User: What surface does this minibinder cover on its target, guanylate kinase from Lactobacillaceae?

Target sequence: MDAKKLIVITGPSGSGKTSLRDYVIDKYHAAKVITHTTRAPRDGEQNGIDYYFENNESFNQLHLLEHVEYSHAKYGSSMEGINEAWNKNDLAIIVLDTLGAATYKEKLGDQAIVLFVQVNDPVILRERMIKRGDDIERVNQRICSNEYKRDIEIPDNLKDVSTIIENNDWQKAQKQVDELIKTI

Starting binder: QLELTEEDERILREMIREYKENNSSISDEEFDDVFSRLLQRRGGSANEEFFEDAMEDILDDFFQ

Co-folded model of the target and the binder:
């Protein structure tokens, strides 16, 4: 039994992933996994906080779990980044899209704890997006998009390895996560 | 000022997801092709720098 665990939060836009991540960080002091890029830092960004800012050589030496490379920059997450988080706390945390979450579960096995956060009441979801300041027409377009429709259903390769967090009620979602963390 | 339309954002996000899924690099030619299509859809109301900046913001959403 490895004491080091990585909570992987995934799910559709507007489900409350970032809020849940922040809750776990604040309450359990989970260490956020810091990812990597070769782009230059913007004003106010700090190495080891916003990204590990790499050059091409140091990026290419990483043991990447996922990445995108294009003509001017590379972006990725790595075992090195996960291990740095685990040096700070046995509990680490990251937010990923569903494809990244599946990759992490495949590569990390029992050390990855995948939480699929969803709101299965579409009225609540629309209202949260509008309250957040999104334009009503953009909210309607997003809810109808193929990308969103794909992301609101838990993918088959995550169904048997994920815990579904129902965030129709924020306090109940918090309690569900609290109970899960007690078991790890 | 100029804002990324929902359709332009969707196109860029889907491109990133596809390349992540295939563990592949996006070539200069593929970027140029996508940006040319997005610029044509805007009818000259945006430029390549706008879409490059939008691309960086979207990549930060995926990785940061």
């Amino acid at each position: 039994m490895d004491a080091k665990k990585l909570i992987v939060i995934t799910g559709p836009s507007g489900s409350g992933k970032t809020s849940l991540r922040d809750y776990v960080i604040d309450k359990y002091h989970a260490a956020k996994v810091i990812t990597h890029t070769t782009r230059a830092p913007r004003d106010g960004e700090q190495n080891g906080i916003d990204y590990y800012f790499e050059n091409n050589e140091s990026f290419n030496q990483l043991h990447l779990l996922e990445h995108v490379e294009y003509s001017h920059a590379k972006y990725g997450s790595s075992m090195e980044g996960i291990n740095e988080a685990w040096n700070k706390n046995d509990l680490a945390i990251i937010v990923l899209d569903t494809l990244g979450a599946a990759t992490y579960k495949e590569k990390l096995g029992d050390q990855a704890i995948v939480l699929f956060v969803q709101v299965n009441d579409p009225v609540i979801l629309r209202e949260r997006m509008i309250k957040r300041g999104d334009d009503i027409e953009r909210v309607n377009q997003r809810i109808c998009s193929n990308e969103y429709k794909r992301d609101i259903e838990i993918p088959d390769n995550l169904k048997d390895v994920s815990t579904i967090i129902e965030n129709n009620d924020w306090q109940k979602a918090q309690k569900q996560v609290d109970e899960l963390i007690k078991t790890i | 000022q100029l804002e990324l339309t929902e359709e332009d954002e969707r196109i860029l996000r889907e491109m990133i997801r596809e390349y992540k899924e295939n563990n592949s690099s996006i070539s200069d030619e593929e970027f140029d092709d996508v940006f040319s299509r997005l610029l044509q859809r805007r009818g000259g109301s945006a430029n390549e720098e706008f879409f490059e900046d939008a691309m960086e913001d979207i990549l930060d959403d995926f990785f940061q």

Expert: It covers a stretch of the target's strands and loops that includes E66, V68, Y70 and Y75. Nearby lie the target's loop arginines R39 and R42, the acidic D97, and a helical region bearing R138, E147 and R150. Every structure and every effect on binding described here is a computed prediction, not a measurement.

User: The first step is R17->E/D28->E/F31->R, in the binder's first two helices. How does it compare with the start?

Expert: It ranks worse. In the starting design, R17 forms a salt bridge with target D97, while D28 rests against target S71 and F31 against target Y70. The variant cannot be placed reliably, so its contacts are unknown and no single replacement can be blamed.

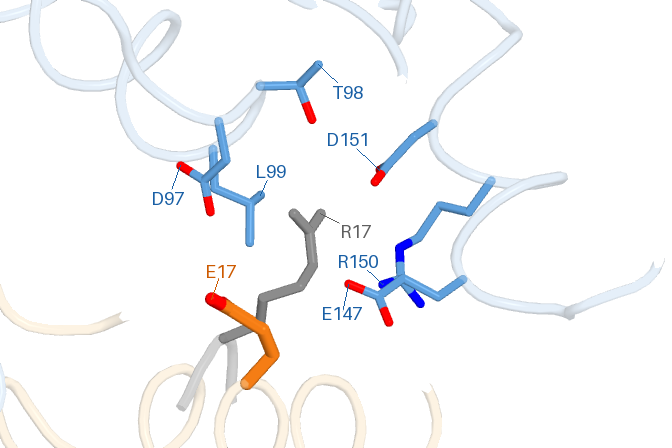
R17->E, with the variant laid onto the earlier pose, shows the old side chain in gray, the new in orange, and target residues including D97 and R150 in blue. These views use one predicted model apiece and draw its polar contacts as dashes; the discussion ignores those that don't recur across predictions.

User: What about R17->D alone?

Expert: The calculation strongly disfavors it, and no dependable pose emerges. R17 sits near the like charge of target R150, so an acid might seem attractive. However, aspartate gives up the bridge to target D97 and may repel that residue instead.

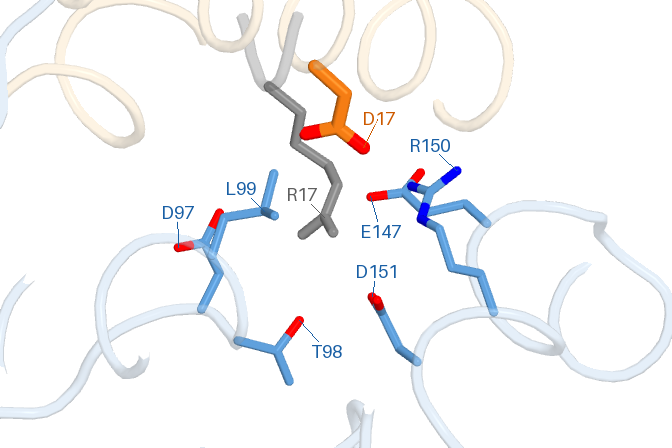
R17->D is laid onto the earlier pose beside target D97, E147 and R150.

User: And R13->K/R17->K/S25->D?

Expert: This ranks worse, and the binder adopts a different pose. Previously R13 grazed target E147, R17 paired with target D97, and the loop residue S25 hydrogen-bonded to target E69. None of the new residues holds a lasting contact. Keeping the positive charges is not enough in this combination, though an acid near E69 could also be responsible.

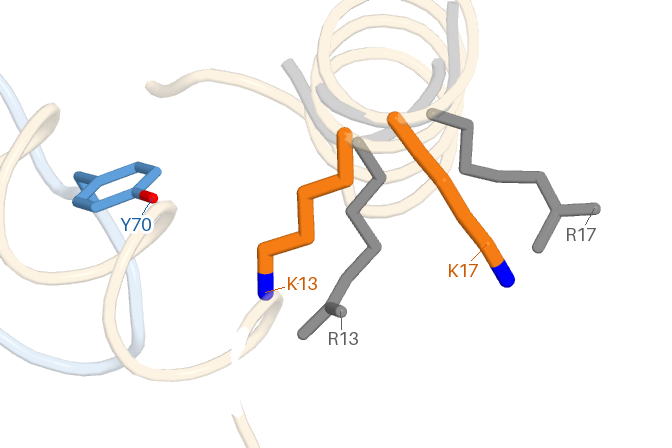
R17->K and R13->K appear with target Y70, the old binder laid onto the new pose.

User: How does L4->F/F31->L/L59->I fare?

Expert: It is disfavored. In the parent sequence, meaning the best design so far, the L4 backbone hydrogen-bonds to target R138, F31 meets target Y70, and L59 in the third helix nestles against target V68, Y70 and Y75. The new residues are all hydrophobic, so shape may matter, but the variant's placement is too uncertain to tell.

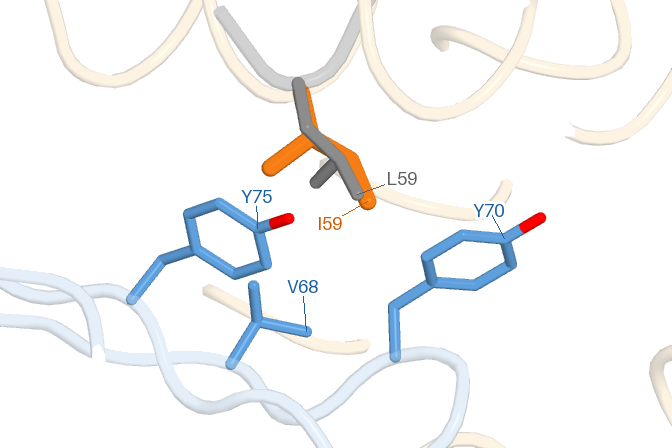
L59->I is shown with target V68, Y70 and Y75.

User: What does F31->R do by itself?

Expert: It ranks worse, again without a trustworthy pose. Phenylalanine offers target Y70 a flat, nonpolar face, which a flexible, charged arginine probably reproduces poorly.

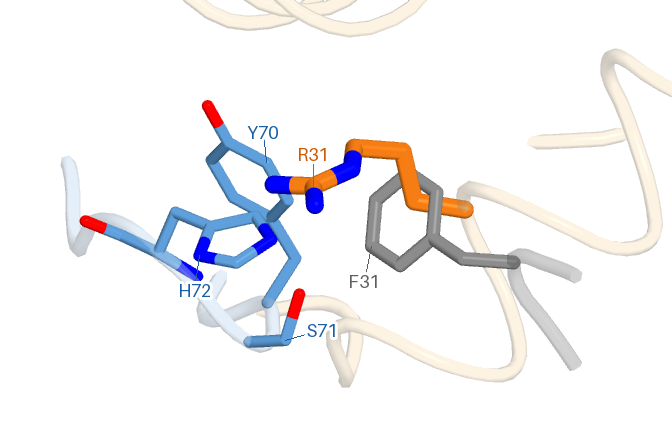
F31->R is laid onto the earlier pose near target Y70, S71 and H72.

User: Next is K20->Q, in the first helix.

Expert: The calculation disfavors it. K20 forms salt bridges with target E66 and D97 and lies against target V68. Neutral glutamine cannot balance those acids, which may be why the model no longer settles on a position for the binder.

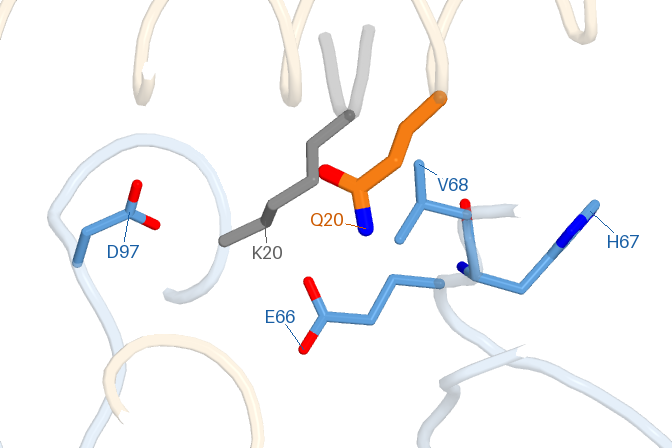
K20->Q is shown with target E66, V68 and D97.

User: And E9->D, earlier in that helix?

Expert: The ranking is essentially unchanged. The shorter acid keeps the salt bridge to target R138, suggesting that either length serves. Binder S25 also comes to rest against target E69, but the parent sequence stays as it is.

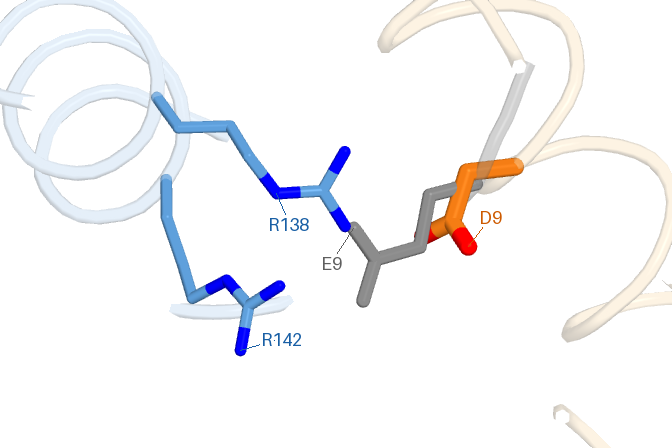
E9->D is shown with target R138 and R142.

User: What happens with M55->F, in the third helix?

Expert: It ranks better and becomes the parent sequence. Methionine has no persistent contact with the target, whereas phenylalanine reaches target Y70, plausibly extending the nonpolar cover over that ring. Elsewhere, binder E14 gains contact with target E147, and binder F62 with target D97.

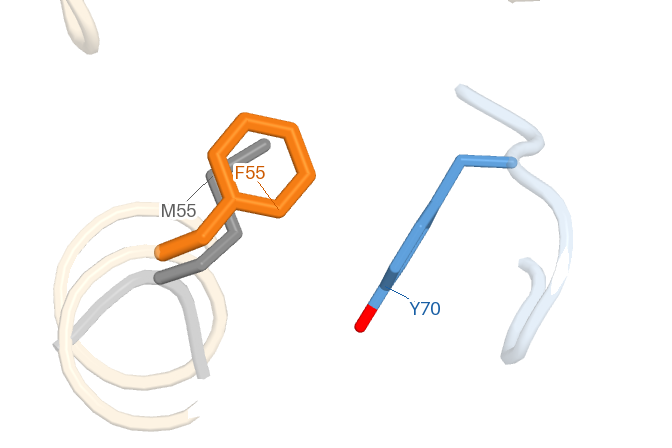
M55->F is shown with target Y70.

User: Then S25->T/E29->Q/D33->E?

Expert: This step is favored, and all three replacements carry forward. In the parent sequence S25 only brushes target E69, while threonine, with its extra methyl group, sits against it. Positions 29 and 33, in the second helix, have no regular target contact before or after. The closer loop fit could explain the gain, but it is not tested alone.

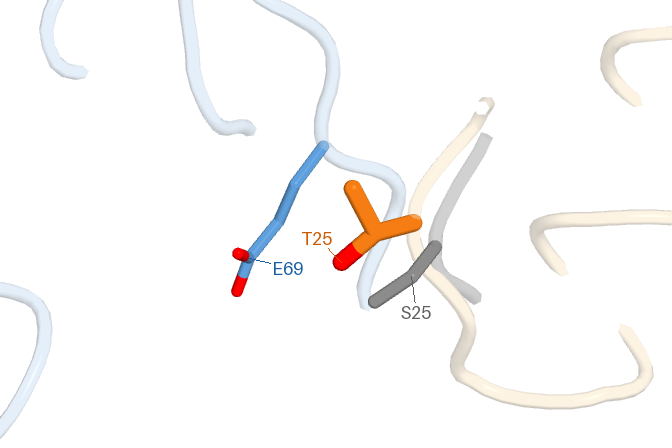
S25->T is shown with target E69.

User: How about E6->D/E52->H/Q64->N?

Expert: It ranks worse. D6 preserves the salt bridge to target R138, H52 meets target H72 more fully than glutamate did, and binder E56 gains a hydrogen bond to target Y70. At the binder's tail, the shorter N64 still touches target Y51 but loses the hydrogen bond to target E45. That loss may contribute, though the replacements cannot be separated.

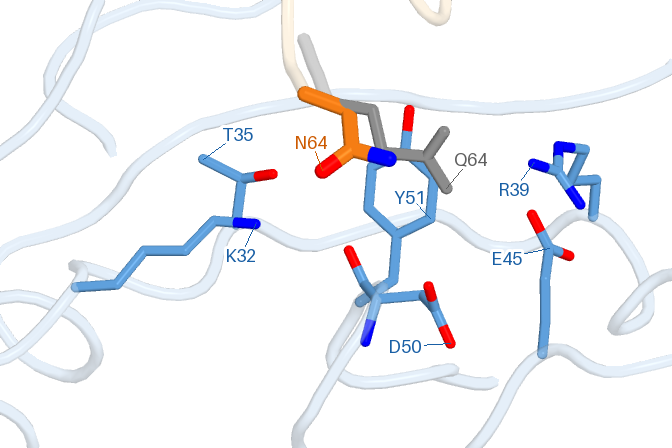
Q64->N is shown with target residues including E45, D50 and Y51.

User: And D28->N/F55->V/E56->Q?

Expert: This one ranks far worse. Residue 28 shifts from grazing target S71 to hydrogen-bonding with target Y70, which V55 and Q56 also touch. But Q56 gives up the salt bridge to target R42, and valine offers less surface than phenylalanine. Binder F63 gains target Y51, while L4 loses its backbone bond to target R138 and L59 loses target V68. The lost charge pair and ring are both plausible causes.

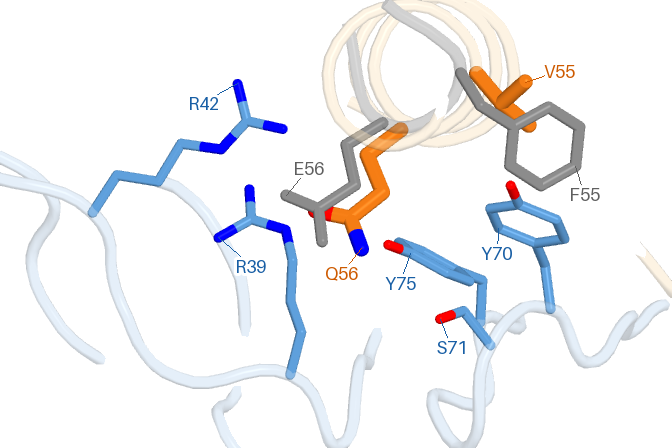
E56->Q and F55->V are shown with target residues including R42 and Y70.

User: What about F63->Y, near the binder's end?

Expert: It is disfavored by the calculation. F63 lies among target H67, V68, Y75 and G76, with a backbone hydrogen bond to target T35. Tyrosine keeps these, touches target Y51, and adds hydrogen bonds to target E66 and the V68 backbone, while binder L59 loses V68. Burying a hydroxyl or nudging the helix might cost more than the new bonds return, but the contacts alone do not explain the result.

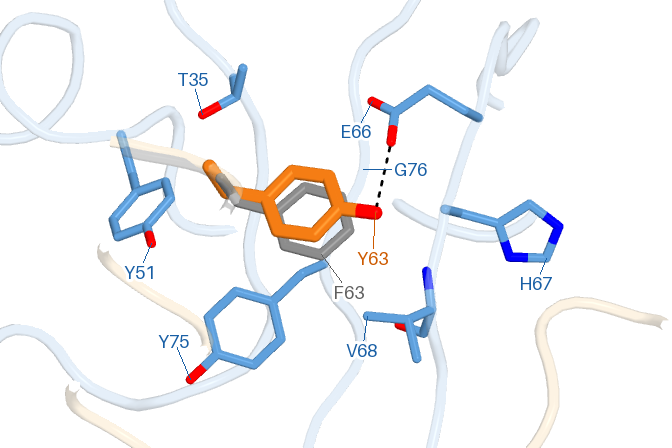
F63->Y is shown with target residues including E66, V68 and Y75.

User: How does R10->N/I16->F/D28->E come out?

Expert: The calculation disfavors it heavily. In the parent sequence, R10 forms a salt bridge with target E147, while I16 and D28 only skim target V68 and S71, respectively. Losing the charge or adding bulk could hurt, but with no reliable pose the cause stays open.

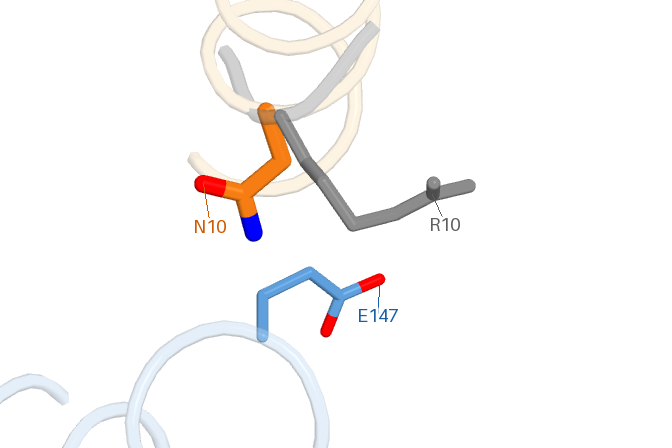
R10->N is shown with target E147.

User: And E21->I, in the first helix?

Expert: It ranks about level and is not kept. Both side chains lean on target L99. Isoleucine looks like the more natural partner for a leucine, yet it brings no clear predicted benefit.

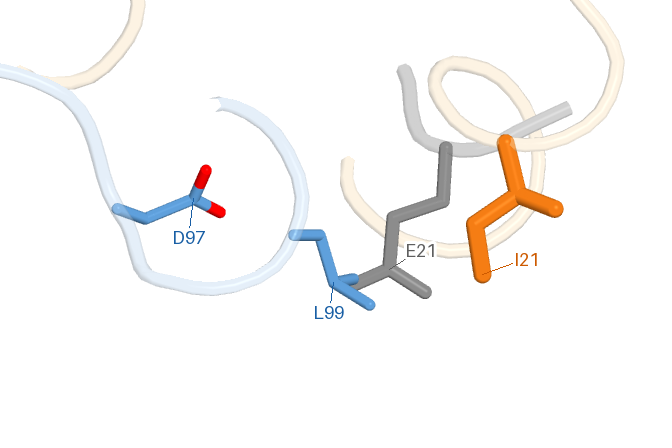
E21->I is shown with target D97 and L99.

User: What does Y19->M do in the same helix?

Expert: It is favored and joins the parent sequence. Tyrosine makes only glancing contact with target H67 and V68, whereas flexible methionine settles against V68. The neighboring binder loop also changes its hold. S24 now touches target H67 and hydrogen-bonds to the backbones of H67 and E69. T25 stops resting against E69, and I26 loses both its backbone bond to E69 and its contact with target Y70. Removing the rigid ring may let this region seat better.

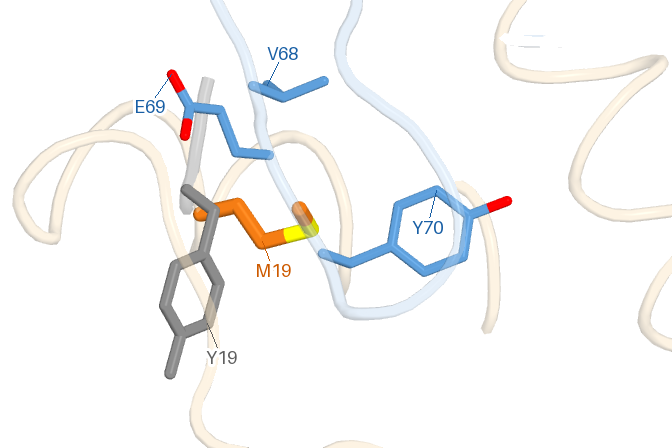
Y19->M is shown with target V68, E69 and Y70.

User: And L59->I on its own?

Expert: It ranks worse. Either residue touches target Y70 and Y75, and binder M19 even gains contact with Y70, so the contacts offer no clear explanation. Isoleucine branches closer to the backbone and generally suits helices less well, which may matter here.

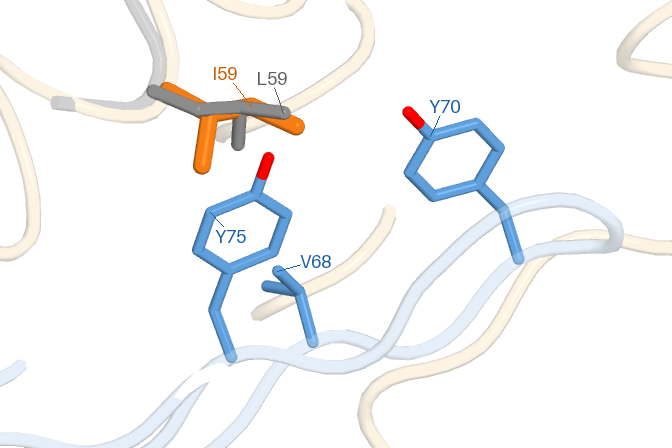
L59->I is shown against target V68, Y70 and Y75.

User: Which design comes out best overall?

Expert: The one carrying Y19->M/S25->T/E29->Q/D33->E/M55->F. It ranks far better than the start, and its interface is predicted with confidence.

Final binder: QLELTEEDERILREMIREMKENNSTISDQEFDEVFSRLLQRRGGSANEEFFEDAFEDILDDFFQ

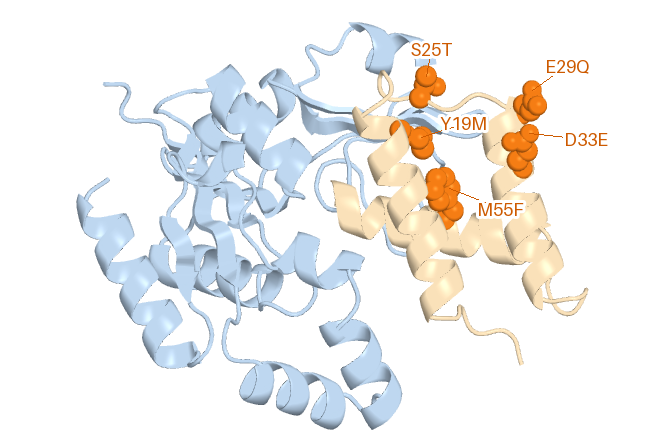
The whole final complex shows the target in pale blue and the binder in pale orange, with side chains that differ from the start as orange spheres.

User: So what does this target want from a binder?

Expert: The predictions favor nonpolar cover over the target's V68, Y70 and Y75, supplied by binder M19, F31, F55, L59 and F63. Beside these, the binder loop at S24 and T25 hydrogen-bonds to the target's backbone.

Around that center, the favored designs match charges. Binder K20 pairs with target E66 and D97, R10 with target E147, and E6 and E14 with target R142 and R150. Binder E56, D57 and D60 face target R42, with D60 also reaching R39, although these acids are not tested singly. Positions 9 and 21 tolerate the alternatives tried.

The calculation argues against aspartate at binder position 17, neutral glutamine at 20 and arginine at 31. It also disfavors isoleucine at 59 and tyrosine at 63, so even a similar side chain that keeps or adds contacts can lower predicted binding.